Biochemist: This site on a bacterial bifunctional hydroxymethylpyrimidine kinase/phosphomethylpyrimidine kinase mixes greasy side chains with acids and bases. How does a nanobody cover the former without stranding the latter away from water?

The target sequence is MSTIVTLSIAGSDPSGGAGIQADLKTFSALGAYGTAAITALTSQNTLGVTGVHPVAPEVVRQQLDTLADDVRIDAVKIGM

The starting nanobody is QVQLVETGGGLVQPGGSLRLSCTASGFSIANRLLTWYRQAPGKQRELVAVIIGDRNPTNYTDSVRGRFTISRDNTKNMVYLQMNSLKPEDTAVYYCNVQNVTSWGQGTQVTVSS

Predicted starting complex, target first:
């Protein structure tokens, strides 16, 4: 398989303009198979952010461990 | 006995450099995803840098990109973080982690103070 597998390590932005949502859209548009590990949940739209719920570091690590056990990752992006 | 030991921290002036080391014992780091996290006072531990393998790409949070470099030495079973152009905002306890290692080391304190 020649498809590039990418990983976004970032927060969730339900508006789709940032975070793993924007990254996954970009990866798909570039023909890559996108994956994600979520570092925070936000409640946000185009005007602002009303809530932020950080994901515990142990849970971030668990997402990465589980994913990397099965999926070979060719590229990674870390967001805020 | 599975163990991670971070060293190389210290007190440094803004603009200075430090090289952190992480010694892994009881398992091989080869082909494992390697990370550095940091925890500033009163904050949650946050991911700073990742390297997937010997030839796989590295990446960093925006706040450290261009200043920090993660690397690995599989023959010594060590993970490194080279930190240049240090800022007071980089003050934190730094922890390494290795894929499927559920324990944390004690971390190494980095203090950037004028």
């Amino acid at each position: 398989m020649s498809t590039i597998v990418t990983l976004s390590i970032a927060g969730s932005d339900p508006s789709g303009g940032a975070g793993i949502q924007a990254d996954l859209k970009t990866f798909s548009a570039l023909g890559a198979y996108g994956t994600a590990a979520i570092t925070a949940l936000t409640s946000q739209n185009t005007l602002g952010v009303t809530g932020v719920h950080p994901v515990a570091p142990e849970v971030v690590r668990q997402q990465l461990d589980t994913l990397a056990d099965d999926v070979r990752i060719d590229a990674v992006k870390i967001g805020m | 006995q599975v163990q991670l030991v971070e060293t190389g921290g210290g007190l440094v002036q803004p603009g200075g450099s430090l090289r952190l080391s992480c010694t892994a014992s009881g398992f091989s780091i080869a082909n494992r995803l390697l990370t550095w996290y940091r925890q500033a006072p009163g904050k949650q531990r946050e991911l700073v840098a990742v390297i997937i393998g010997d030839r796989n790409p590295t990446n960093y949070t925006d706040s450290v990109r261009g200043r920090f470099t993660i690397s690995r030495d599989n023959t010594k079973n060590m993970v490194y973080l080279q930190m240049n152009s240090l800022k007071p905002e980089d003050t934190a306890v730094y922890y390494c982690n290795v894929q499927n290692v559920t324990s944390w080391g004690q971390g190494t304190q980095v203090t950037v103070s004028s």

Structural biologist: Every structure and outcome here is computed, and none comes from an assay. Numbering runs sequentially along each chain, without an antibody scheme. At the start, the binder's CDR2 loop lies against target Ile73, Val76 and Ile78, while CDR3 meets the target helix bearing Arg61, Asp65 and Asp69.

Biochemist: Does changing binder leucine 33 to histidine make a stronger binder, a weaker one, or no difference?

Structural biologist: A far weaker one, by prediction. In CDR1, Leu33 grazes target Ala68, and with histidine the binder cannot be placed reliably. A polar ring may suit this nonpolar spot poorly.

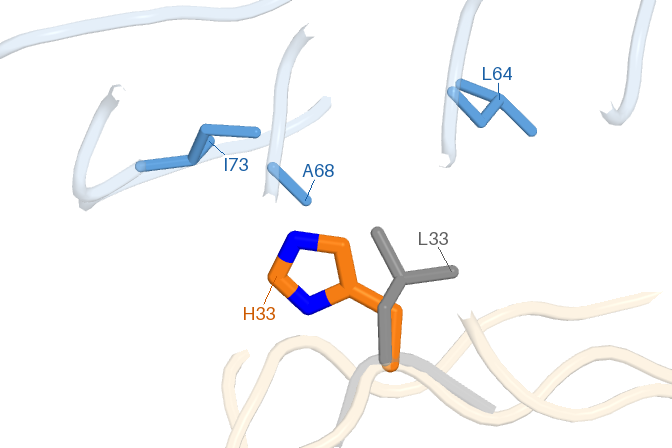
Leucine 33 (gray) to histidine (orange), overlaid on the earlier pose, with target Leu64, Ala68 and Ile73 (blue). Only one of the repeated predictions is pictured each time, with dashes for its possible hydrogen bonds; some don't hold up in repeat predictions, and the text doesn't count them.

Biochemist: How does alanine 30 to lysine affect the bound state?

Structural biologist: Its predicted stability is about the same, so alanine stays. Neither residue makes a lasting target contact from this CDR1 position. Binder Trp104 picks up packing against target Arg61, without evident benefit.

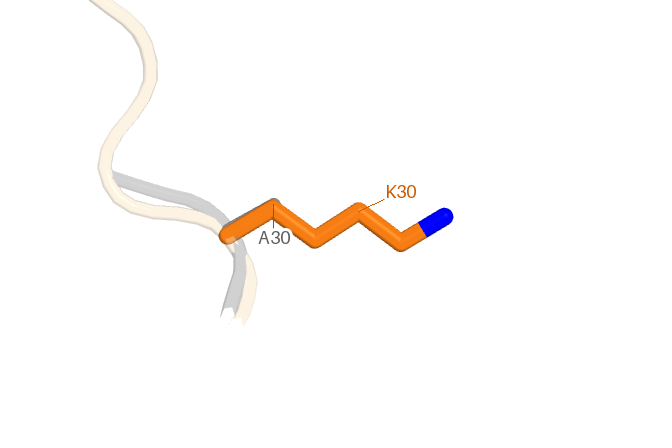
Alanine 30 to lysine, with no target residue near enough to draw.

Biochemist: Your verdict on proline 57 to valine: tighter, looser or the same?

Structural biologist: Tighter, as modelled, and this mutant becomes the running best. The binder's proline, in CDR2, only brushes target Asp74, whereas valine rests against both Asp74 and Ala75. Its branched side chain probably fits that surface better.

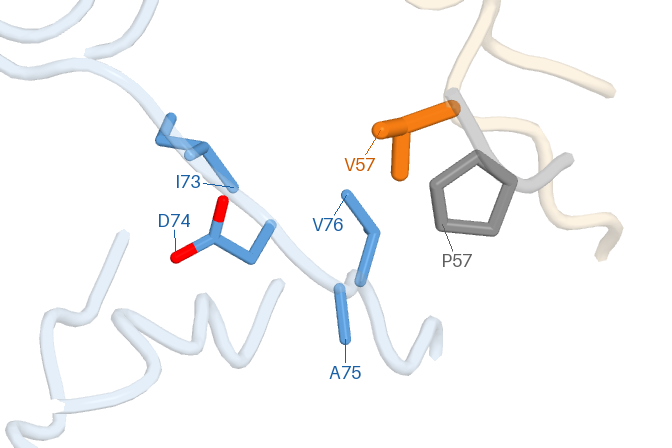
Proline 57 to valine, beside target Asp74 and Ala75.

Biochemist: Would aspartate 54 to leucine, with arginine 55 to serine, be an upgrade?

Structural biologist: No, a predicted downgrade. These CDR2 residues form salt bridges, Asp54 with target Arg72 and Arg55 with target Asp74, although Arg55 also lies against the like-charged Arg72. Leucine holds no contact, serine just skims target Ile73, and binder Val57 loses its packing. Removing the charge pairing is a plausible cause.

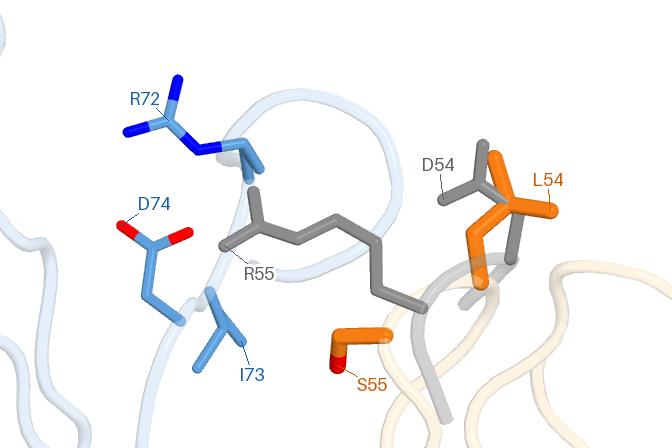
Aspartate 54 to leucine and arginine 55 to serine, with target Arg72, Ile73 and Asp74.

Biochemist: Does asparagine 59 to tyrosine weaken or strengthen the association?

Structural biologist: It greatly weakens the predicted association. Asn59 in CDR2 sits against target Val76 and hydrogen-bonds to its backbone, while the mutant has no dependable pose. The ring may be too bulky here.

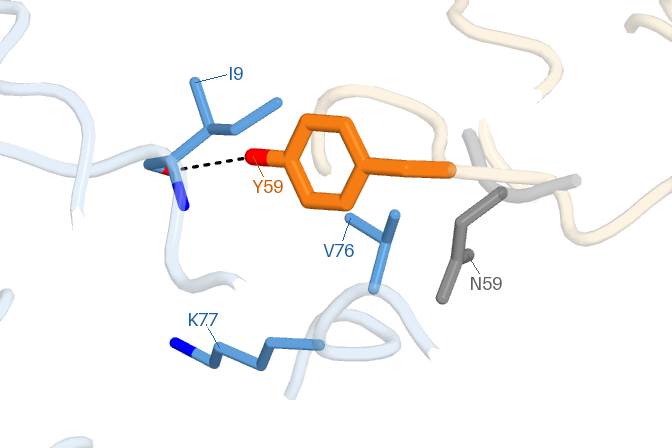
Asparagine 59 to tyrosine, with target Ile9, Val76 and Lys77.

Biochemist: Does the serine 103 to isoleucine mutant bind less well than the running best?

Structural biologist: Yes, less well in the prediction. Ser103 in CDR3 lightly touches target Arg61, and isoleucine finds no steady partner. So small a difference in contact hardly explains the loss.

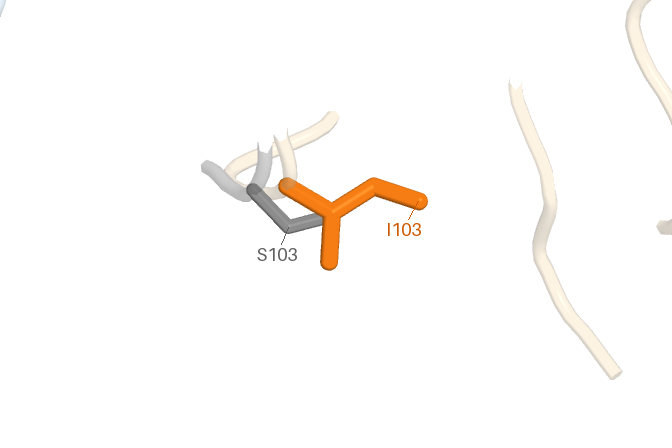
Serine 103 to isoleucine, with no target residue within drawing range.

Biochemist: Sort aspartate 54 to alanine plus arginine 55 to histidine: stronger, weaker or unchanged?

Structural biologist: Weaker, as computed. Histidine packs against target Arg72 and hydrogen-bonds to it, but alanine engages nothing, and the salt bridges to target Arg72 and Asp74 disappear. Relieving the repulsion between arginines apparently fails to compensate.

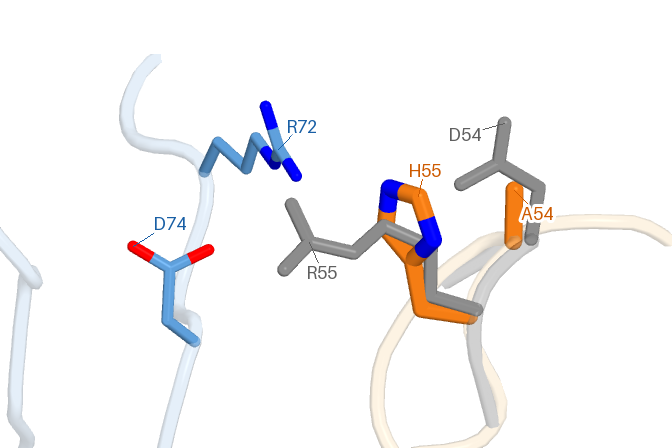
Aspartate 54 to alanine and arginine 55 to histidine, with target Arg72 and Asp74.

Biochemist: What does isoleucine 52 to methionine do to the bound state?

Structural biologist: It is predicted to destabilise it. Ile52 in CDR2 nestles against target Ile73 and Val76. Methionine keeps Ile73 but trades Val76 for target Leu7, suggesting that a compact, branched shape fits better than a long, flexible one.

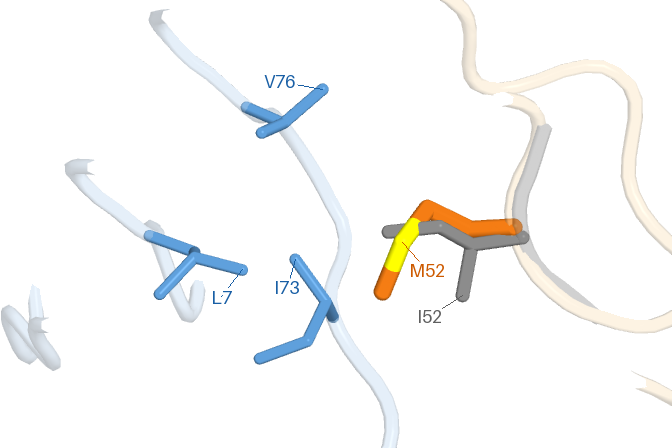
Isoleucine 52 to methionine, with target Leu7, Ile73 and Val76.

Biochemist: Is binding tighter, looser or the same with valine 57 to isoleucine?

Structural biologist: Tighter, by prediction, making this the running best. Isoleucine meets the same target residues, Asp74 and Ala75, so its extra carbon perhaps fills the space more fully.

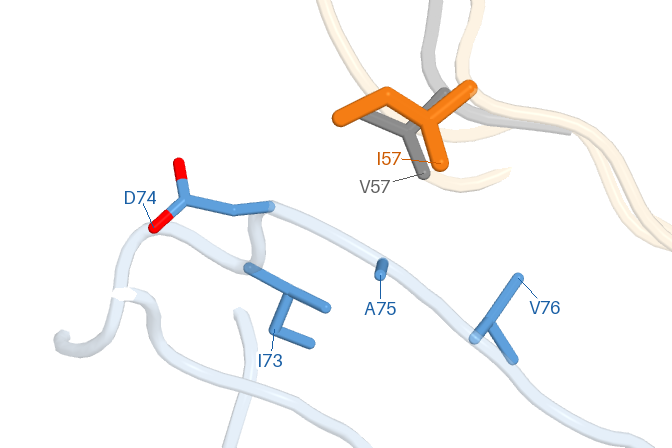
Valine 57 to isoleucine, beside target Asp74 and Ala75.

Biochemist: Suppose someone changes isoleucine 57 to proline and glutamine 99 to arginine. An upgrade?

Structural biologist: No, a large computed downgrade, with no trustworthy pose. In the running best, Ile57 covers target Asp74 and Ala75, while Gln99 in CDR3 lies against target Asp65 and Ala68 and hydrogen-bonds to Asp69. Arginine might seem suited to those acids, but its effect cannot be separated from the return to proline.

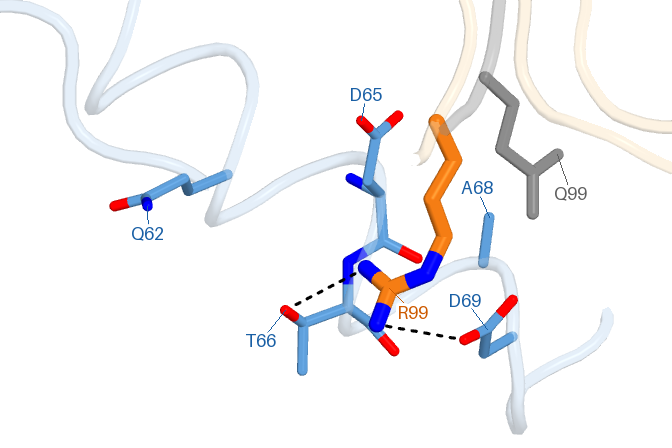
Glutamine 99 to arginine, with target Asp65, Ala68 and Asp69.

Biochemist: Does glutamine 99 to proline strengthen the association or weaken it?

Structural biologist: It weakens it sharply in the model, and no convincing pose emerges. Proline lacks the side-chain amide that bonds to target Asp69, and its ring may also distort CDR3.

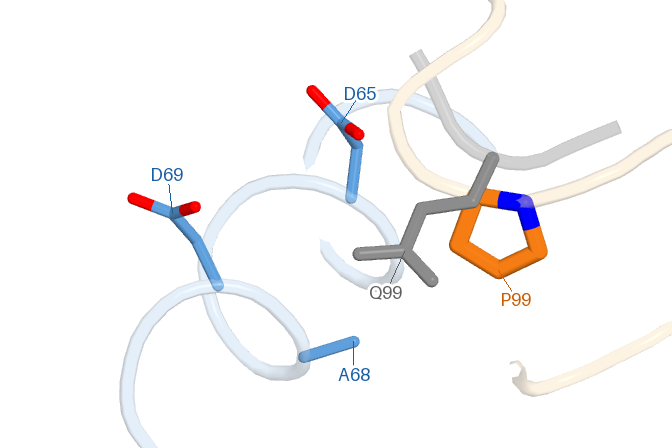
Glutamine 99 to proline, with target Asp65, Ala68 and Asp69.

Biochemist: With aspartate 54 to leucine alone, does the nanobody bind less well?

Structural biologist: Yes, it is expected to bind far less well. The salt bridge to target Arg72 goes and leucine offers no contact in return, which argues for an acid here. The drop is larger than when serine 55 accompanies it, but the backgrounds also differ at binder position 57.

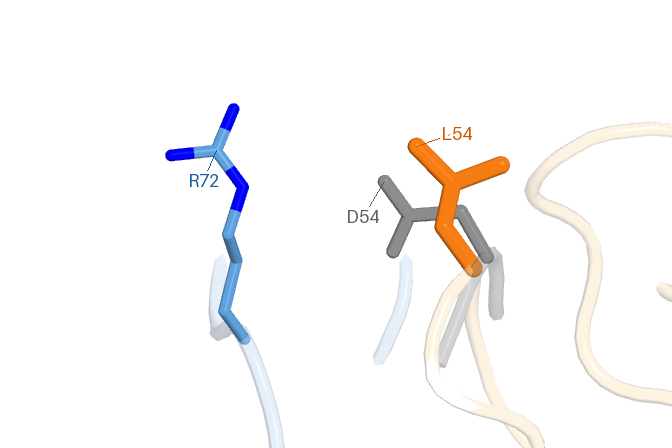
Aspartate 54 to leucine, with target Arg72.

Biochemist: Which bin takes asparagine 59 to glycine with serine 103 to proline: stronger, weaker or no change?

Structural biologist: Stronger, as predicted, and both substitutions join the running best. Glycine gives up the hydrogen bond to target Val76 and only grazes Val76 and Ile78, while proline loses serine's faint touch on target Arg61. However, binder Tyr37 now packs against Arg61, and the backbone of binder Val101 hydrogen-bonds to it. The binder may settle better against the helix, though neither substitution can take the credit alone.

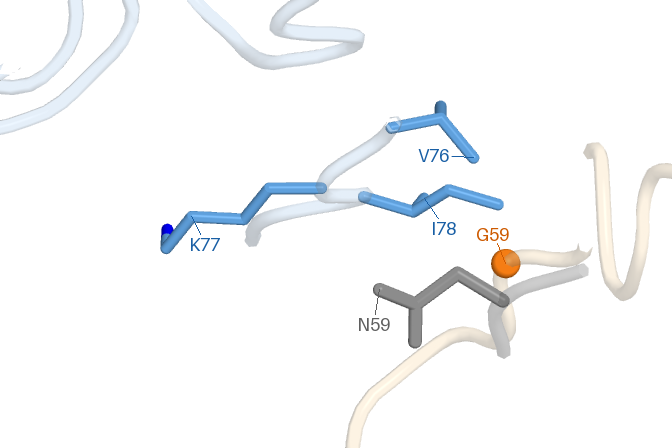
Asparagine 59 to glycine, with target Val76, Lys77 and Ile78.

Biochemist: How does the bound state respond to isoleucine 57 to valine with glutamine 99 to proline?

Structural biologist: It is strongly destabilised in the prediction. Valine still meets target Asp74 and Ala75, but proline abandons target Asp65 and Asp69 for Arg61. Binder Asn100 loses its hydrogen bond to Asp69 and gains one to Asp65. Binder Leu33 and Tyr37 come away from target Ala68 and Arg61 respectively, although binder Leu47 reaches target Ile9.

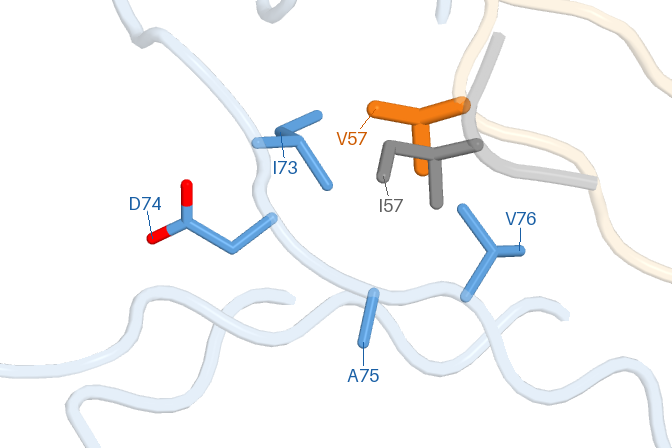
Isoleucine 57 to valine, beside target Asp74 and Ala75.

Biochemist: And isoleucine 29 to serine: tighter, looser or the same?

Structural biologist: Looser, as modelled. Neither residue at this CDR1 position steadily contacts the target, and binder Arg32 and Gln99 even gain hydrogen bonds to the backbone of target Ala68 and Asp65 respectively. The contacts do not explain this result.

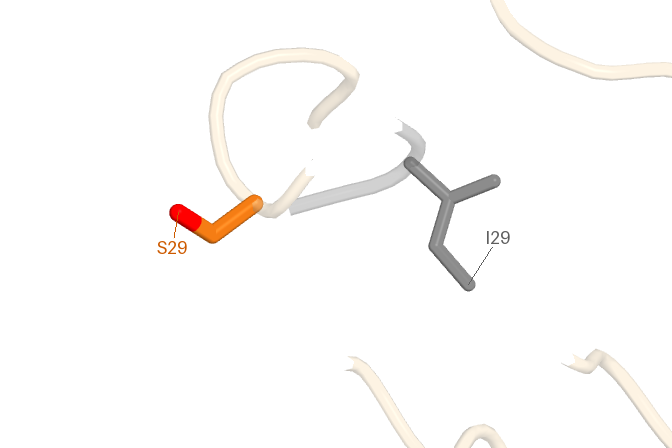
Isoleucine 29 to serine, with the old binder overlaid on the new pose and no target residue close enough to draw.

Biochemist: Would glutamine 99 to proline, alone on the current running best, be an upgrade?

Structural biologist: No, a steep predicted downgrade. Proline again rests on target Arg61 instead of Asp65 and Asp69. Binder Asn100 loses its hydrogen bonds to those acids, and binder Tyr37 leaves Arg61. Proline thus does its damage without valine 57, probably by unsettling the neighbouring loop.

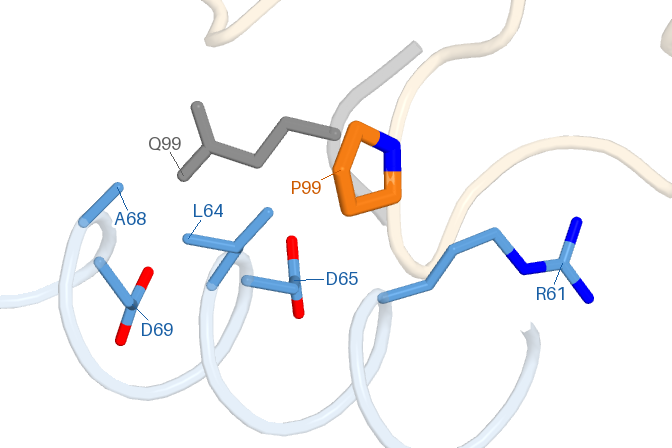
Glutamine 99 to proline, with target Arg61, Asp65 and Asp69.

Biochemist: Which design comes out best overall?

Structural biologist: The one carrying proline 57 to isoleucine, asparagine 59 to glycine and serine 103 to proline. It is predicted to bind far better than the start, with moderate confidence in the modelled interface.

Its sequence is QVQLVETGGGLVQPGGSLRLSCTASGFSIANRLLTWYRQAPGKQRELVAVIIGDRNITGYTDSVRGRFTISRDNTKNMVYLQMNSLKPEDTAVYYCNVQNVTPWGQGTQVTVSS

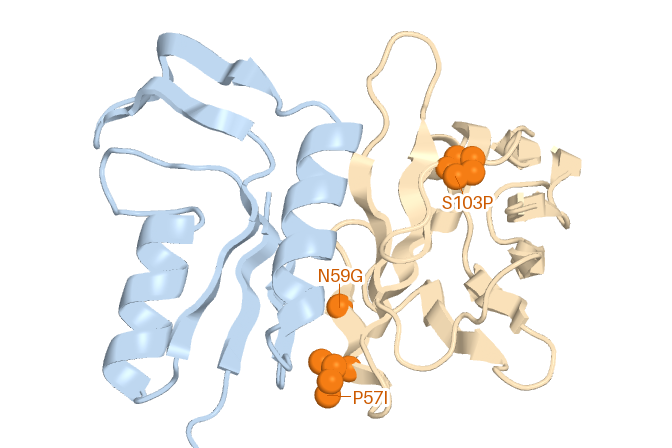
The final complex, with the target pale blue, the binder pale orange and side chains that differ from the start as orange spheres.

Biochemist: So what does this target want from a binder?

Structural biologist: The predictions favor branched hydrophobic side chains in CDR2, with Ile52 against target Ile73 and Val76, and Ile57 against target Asp74 and Ala75. They favor keeping the charged Asp54 and Arg55 near target Arg72 and Asp74, although only Arg55 shows a salt bridge in the final model. Along the target helix, they favor the amides of binder Gln99 and Asn100 at Asp65 and Asp69, with binder Tyr37, Trp104 and the CDR3 backbone gathered around Arg61. Binder Gly59 and Pro103 are supported only as a pair.

In the binder, the predictions weigh most heavily against proline at 99, tyrosine at 59, histidine at 33 and leucine at 54. They also disfavor methionine at 52, isoleucine at 103 and serine at 29, so even positions with little or no target contact deserve care.